# Side-chain edits in a minibinder against SsrA-binding protein

A tryptophan stands out among the many charged residues near the C-terminus of SsrA-binding protein, the target here. The binding site runs from this helical region across a set of largely hydrophobic strands and into polar loops.

Target sequence: MSIIDNRKASHDYFIEDRYEAGLVLQGWEVKSIRAGRVQLKESYVIVRDGELFLLGMHVSPLPTASTHIHPDAMRTRKLLLKAEEIHKLIGKVEQRGFTLVPLNLHYKNGRVKLDFALGRGKKLYDKRDTSREKDWLRERERVMKHDTRRRSD

Starting binder, with 69 residues and three helices: DDLDEMQRLILMFQNYAWYSDKEDLLRAFPLMLRVFRAPKGSPERRRLRREFDRVMRRVRRQVRRKLAQ

Modelled complex:
Amino acid sequence: MSIIDNRKASHDYFIEDRYEAGLVLQGWEVKSIRAGRVQLKESYVIVRDGELFLLGMHVSPLPTASTHIHPDAMRTRKLLLKAEEIHKLIGKVEQRGFTLVPLNLHYKNGRVKLDFALGRGKKLYDKRDTSREKDWLRERERVMKHDTRRRSD
Amino acid sequence: DDLDEMQRLILMFQNYAWYSDKEDLLRAFPLMLRVFRAPKGSPERRRLRREFDRVMRRVRRQVRRKLAQ
């Protein structure tokens, strides 16, 4: 049962391998998502320390939310995926130039699930010099140069 | 173009995620989104950009330390 589609994903990215994950949600977030108060556009998945995180999903609290709760609509949410799938995904992300892009939220057996995919940014792909290694090498040089001058800020 | 810059920044965040403090990186991402959602040229966008830049200096410092080892 579909909740919301991220239609901009296939517009902005070439979509490859797809994955399905659970989400670690707070009770007020579950209620808000069931009421359709969720936006998935401009969200992304990041890999860190063998874990997956959904960044930028917006969940609006219901008007009846307790005033003692300080809900963060843009809270970072941990994704739930089997370790073997995470391992395969990490290997793919390390090939560089892949972004993990949310595709949709849906219900499976009454639980909220996220579909996401390996994507390649179309803007970066269309550039004449599209080497992702060059972009990282330039940023690495910037980082190293900036550190040698940090006291002069 | 905001889309081009955002796609580059997302790749940068993943590259930094291998080396940086998780808390600083996860704090920086919502700031980046707020920058791009704010109207171009607005005082709010400039303020958010300054705050984003401050957090990114810490992230880059962490990345530098890891890369130097």

That tryptophan is Trp136. In the starting model, binder helix 1 reached both it and the target's strands, helix 2 lay by target Leu55 and Met74, and helix 3 met target Arg140 and Val143. Nothing was measured experimentally; all structures and binding effects were computational predictions.

## Step 1. P30R

P30R ranked far worse than the start. Binder Pro30, in helix 2, had no stable target contact, and the arginine variant could not be placed reliably, so the contacts left the drop unexplained.

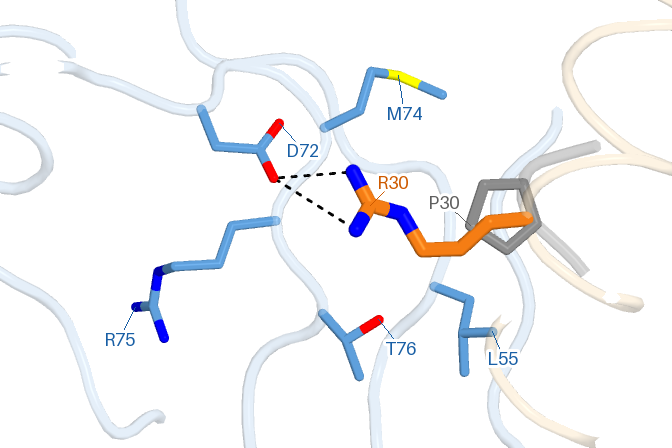
P30R, with the old side chain gray, the new one orange, and target residues including Asp72 and Met74 blue. Each close-up shows one of several predicted models, with close polar atoms joined by dashes; the text follows the consensus of the predictions, so the two can differ.

## Step 2. Q14V and S20E

Q14V with S20E was much less likely to bind, by the model. Binder Gln14, in helix 1, had rested against target Ile46, Val47 and Val93 and hydrogen-bonded to the Val47 backbone. The backbone of binder loop residue Ser20 had bonded to target Arg48. No dependable pose remained. Valine's side chain cannot hydrogen-bond, a plausible cost, though either edit could have been responsible.

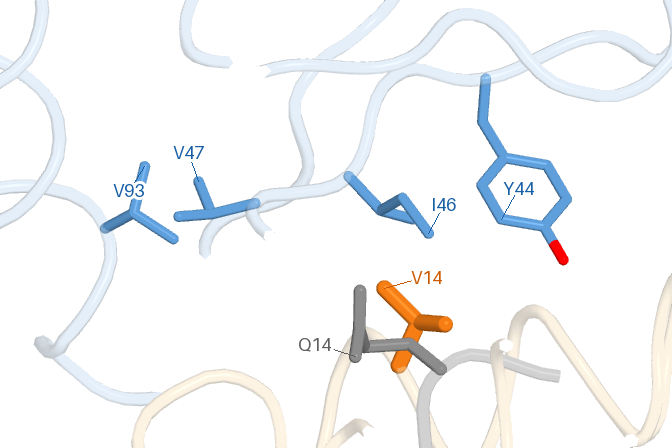
Q14V beside target Tyr44, Ile46, Val47 and Val93.

## Step 3. D1W and A17Q

Together, D1W and A17Q were predicted to be very damaging. The binder's N-terminal Asp1 had formed a salt bridge with target Lys123, while its Ala17, in helix 1, grazed target Ile46, Val47 and Arg48. The new pose was uncertain; lost charge pairing or crowding of the strand might explain why.

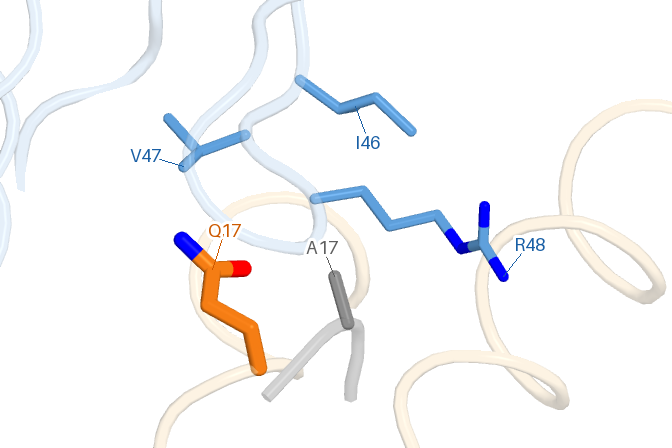
A17Q beside target Ile46, Val47 and Arg48.

## Step 4. L11W and K22E

L11W and K22E were predicted to destabilize the complex greatly. Binder Leu11, in helix 1, had touched target Gly97, and binder Lys22, in helix 2, had lain against target Arg48 and Phe53. Tryptophan may have been too bulky, but the model gave no trustworthy arrangement to inspect.

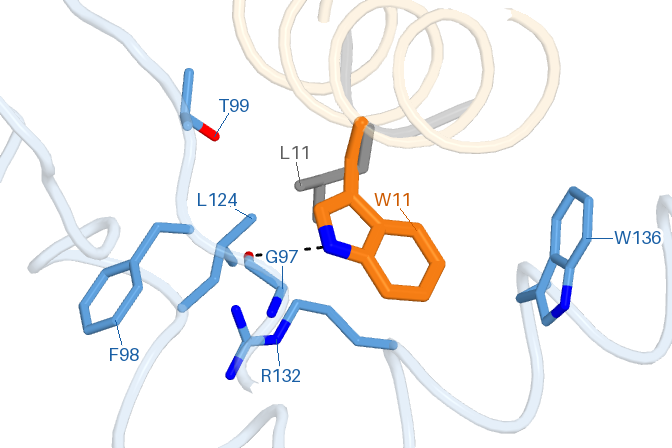
L11W among target residues including Gly97, Leu124 and Trp136.

## Step 5. K22A

K22A was predicted to bind more tightly and became the running best. Alanine gave up the lysine's packing on target Phe53 and only brushed Arg48. Elsewhere, binder Trp18 gained contact with target Val93, and binder Ser20 lost its bond to Arg48. Removing a positive charge beside an arginine may have relieved repulsion. Glutamate had also removed that charge, but its effect could not be separated from L11W.

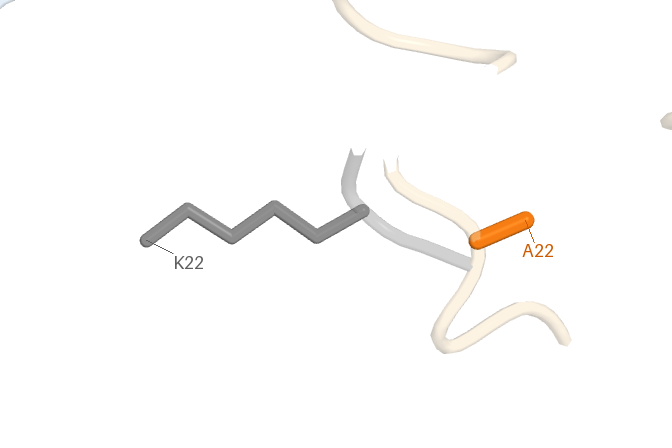
K22A, with the old binder laid onto the new pose and no target residue near enough to draw.

## Step 6. S20M

S20M ranked far worse than the new running best. Binder Ser20 no longer had a persistent target partner, and methionine yielded no reliable pose. The contacts did not explain this, although the loop may need a small or polar residue to keep its shape.

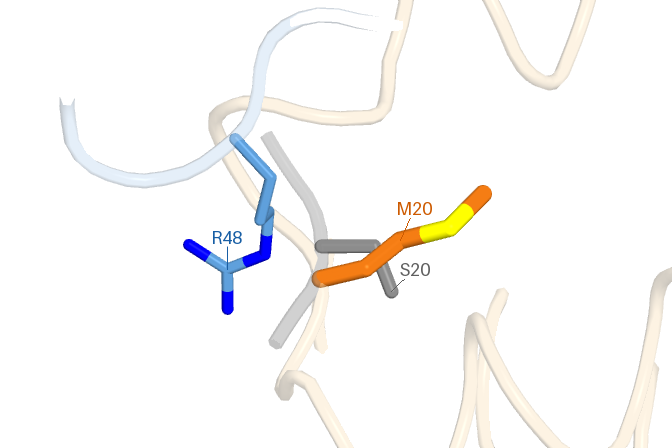
S20M near target Arg48.

## Step 7. D4I and Q7E

With D4I and Q7E, the binder was predicted to bind much more weakly. In helix 1, Asp4 had touched target Lys123. Binder Gln7 had hydrogen-bonded to the backbones of target Asp12 and Lys123 while nestling against Tyr13, Gly121 and Leu124. The variant's placement was unresolved. Glutamate lacks glutamine's hydrogen-bond donor, making Q7E a reasonable but unproven suspect.

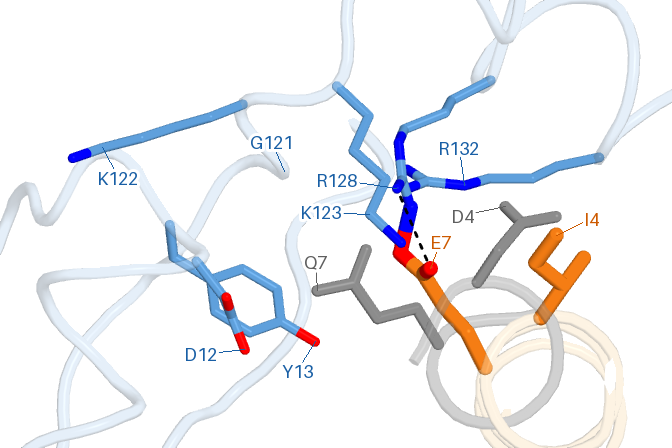
Q7E and D4I with target residues including Asp12, Tyr13 and Lys123.

## Step 8. Y19I

Y19I was predicted to be tolerated, ranking about level, and was not kept. Binder loop residue Tyr19 had contacted target Trp136 and hydrogen-bonded to Arg140; isoleucine did neither. The pose shifted, bringing binder Asp4, Asn15 and Trp18 against target Lys127, Arg140 and Met144, respectively, which perhaps compensated.

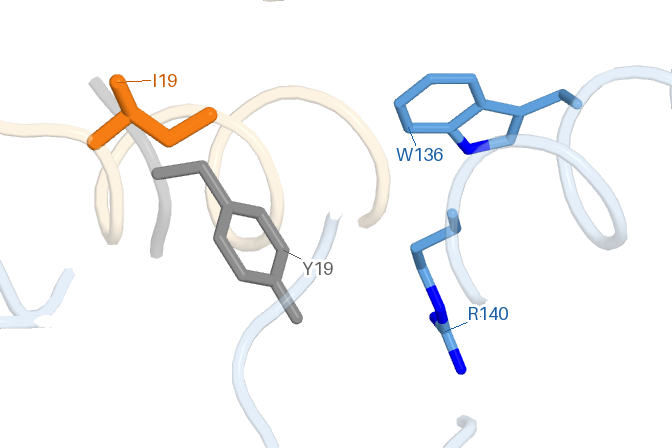
Y19I with target Trp136 and Arg140.

## Step 9. D4S and R60F

D4S plus R60F ranked about the same, leaving the running best in place. Serine preserved the aspartate's contact with target Lys123. In binder helix 3, Arg60 had no steady partner at this stage, whereas phenylalanine met target Trp136 and Glu139. Binder Met12 also reached Trp136. Added contacts thus did not guarantee a better rank.

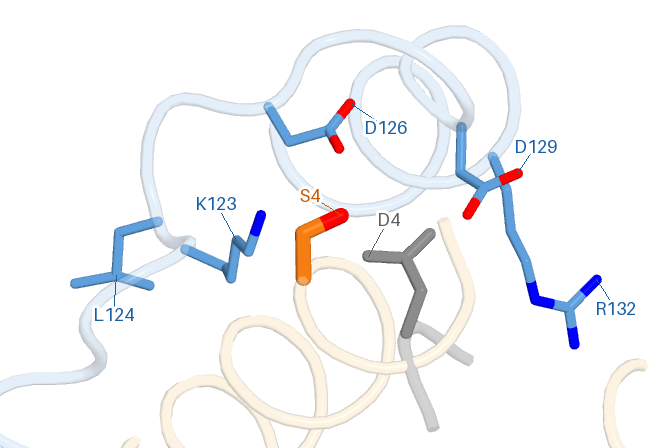
D4S near target residues including Lys123 and Leu124.

## Step 10. R8Y

R8Y left predicted binding essentially unchanged and was not carried forward. Binder Arg8, in helix 1, had leaned on target Leu124, which tyrosine only skimmed. That contact apparently contributed little.

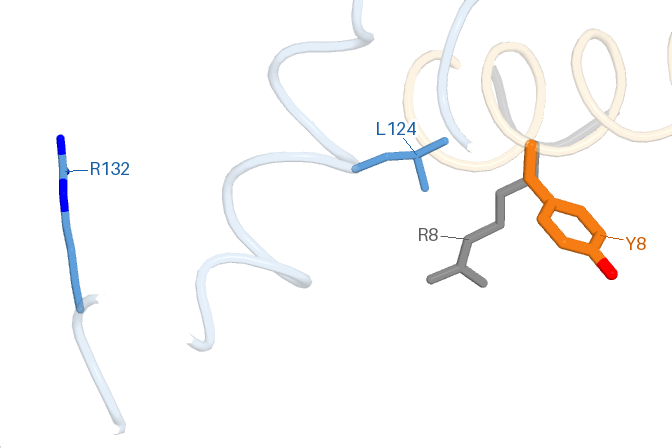
R8Y beside target Leu124 and Arg132.

## Step 11. L3W and R64T

By the model, L3W with R64T was far less likely to bind. Leu3 in binder helix 1 had fitted against target Asp12 and Lys123, and Arg64 in helix 3 against target Val143. No credible pose emerged, and the effects of enlarging one side chain and shortening the other could not be separated.

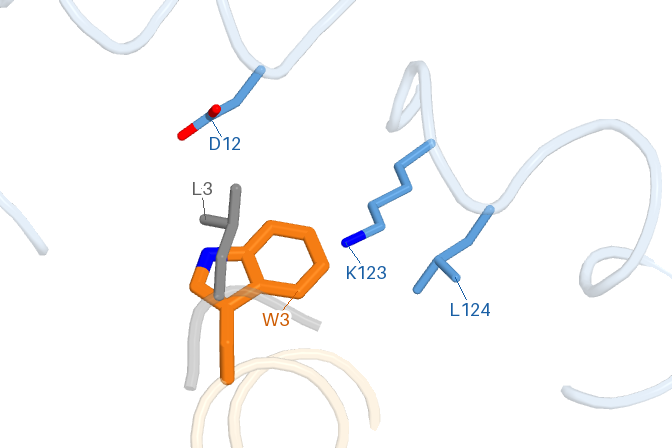
L3W beside target Asp12, Lys123 and Leu124.

## Step 12. A17L

A17L was predicted to be severely damaging. Where alanine had scarcely reached the strand, leucine pressed on target Ile46 and Arg48. Meanwhile, binder Gln14 lost contact with Ile46, and binder Ile10 with target Thr99. The larger side chain probably disturbed the seating of helix 1, consistent with the earlier variant containing A17Q.

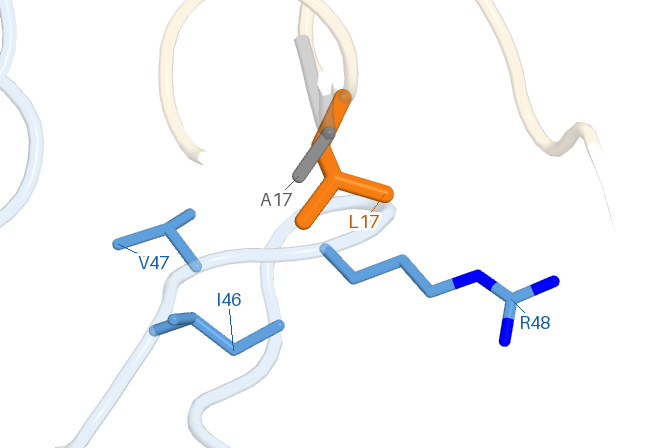
A17L with target Ile46, Val47 and Arg48.

## Step 13. L3Y and F29M

The pair L3Y and F29M ranked far worse. Binder Leu3 had contacted target Asp12 and Lys123, while Phe29 in binder helix 2 had covered target Tyr44, Leu55 and Gly56. The model could not settle on a complex. An aromatic ring might fit poorly at position 3, be needed at position 29, or both.

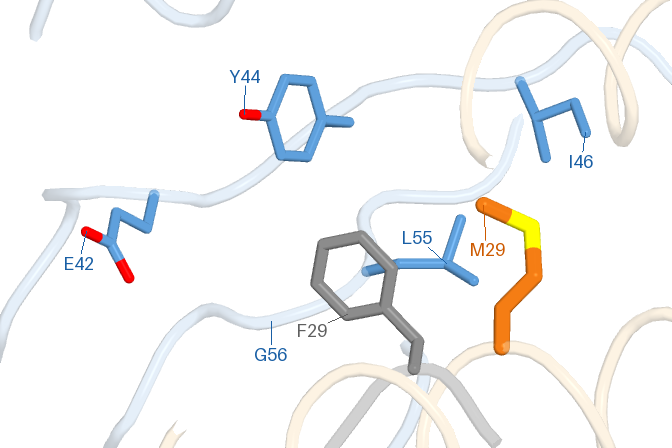
F29M among target residues including Tyr44, Leu55 and Gly56.

## Step 14. L26E and P30R

L26E with P30R was predicted to bind far more tightly, and both joined K22A in the running best. In binder helix 2, Leu26 had rested on target Arg48 and Leu55; glutamate instead hydrogen-bonded to the side chain and backbone of target Thr76, despite the nearby negative charge of target Asp72. Binder Pro30 had hardly touched target Met74, whereas arginine packed against it, bonded to its backbone and formed a salt bridge with Asp72. Elsewhere, binder Trp18 exchanged target Val93 and Glu94 for Asp49 and Gly50.

P30R alone had ranked far worse in step 1, so its effect seemed to depend on context. Glu26, Ala22 or both may have helped it engage this target loop.

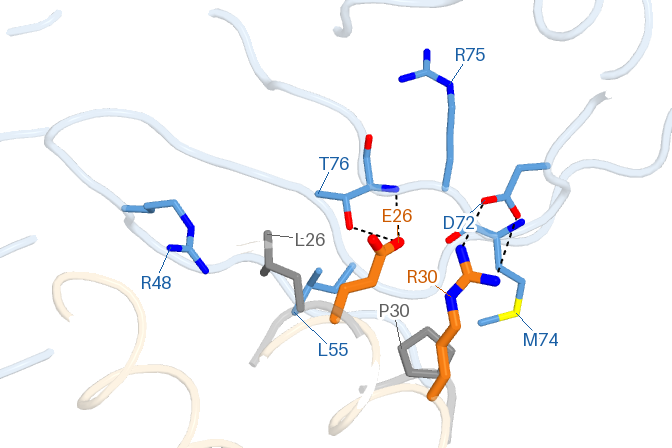
L26E and P30R with target residues including Asp72, Met74 and Thr76.

## Step 15. I10P and L33V

I10P and L33V were predicted to destabilize the complex strongly. Proline retained the isoleucine's contact with target Tyr44, while position 33 in binder helix 2 switched from target Glu42 to Met74. Binder Trp18 lost its contacts with target Asp49 and Gly50. Proline lacks a backbone amide hydrogen and may have distorted helix 1, though it was not tested alone.

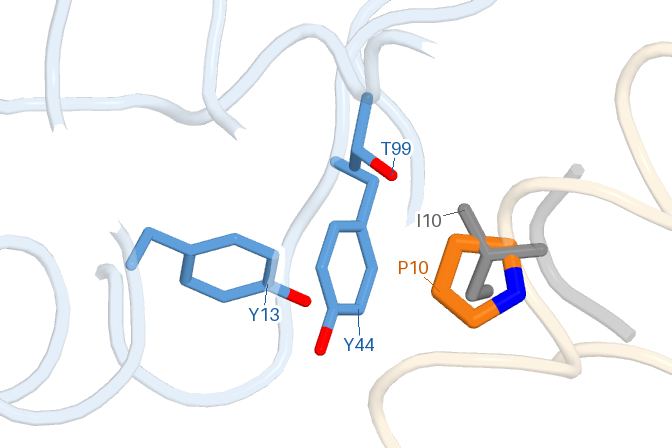
I10P beside target Tyr13, Tyr44 and Thr99.

## Step 16. D4L and N15L

D4L and N15L were predicted to be advantageous and were both kept. In binder helix 1, Leu4 gave up the aspartate's salt bridge with target Lys127 and lay against Lys123 and Leu124. Binder Asn15 had lacked a stable partner, but leucine reached target Trp136, Arg140 and Val143. Binder Gln7 also gained a bond to the Leu124 backbone. Greater burial of nonpolar surface probably helped, although neither edit was isolated.

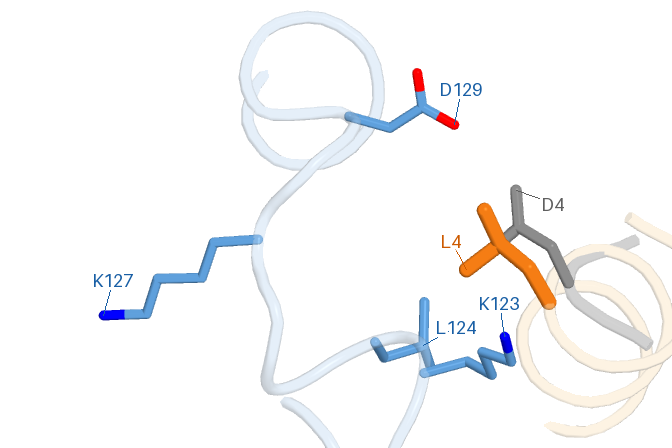
D4L near target Lys123, Leu124, Lys127 and Asp129.

## The final design and what the target wants

The best design overall combined D4L, N15L, K22A, L26E and P30R. It ranked far better than the start, with a confidently predicted interface.

Final sequence: DDLLEMQRLILMFQLYAWYSDAEDLERAFRLMLRVFRAPKGSPERRRLRREFDRVMRRVRRQVRRKLAQ

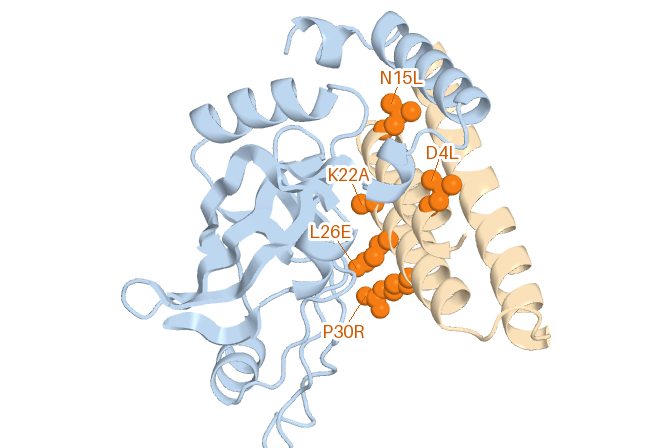
The whole final complex, with the target pale blue, the binder pale orange and side chains that differ from the start as orange spheres.

The predictions favor a helix 1 with glutamines at binder positions 7 and 14 to hydrogen-bond to the target backbone. Around them, aliphatic side chains at 3, 4, 10, 11 and 15 supply packing, with Leu11 and Leu15 meeting target Trp136. Position 17 is best kept small, and the following loop presents the aromatic Trp18 and Tyr19, although the latter was replaceable when tested.

On helix 2, they favor alanine at 22 beside target Arg48, phenylalanine at 29 over target Tyr44 and Leu55, and Glu26 together with Arg30 facing the target loop from Asp72 to Thr76.

The clearest things to avoid are bulk at binder positions 17 or 20 and Arg30 without its accompanying edits. On the weaker evidence of paired edits, the predictions also disfavor large aromatics at 3 or 11, proline within helix 1, and replacing Gln7 or Gln14.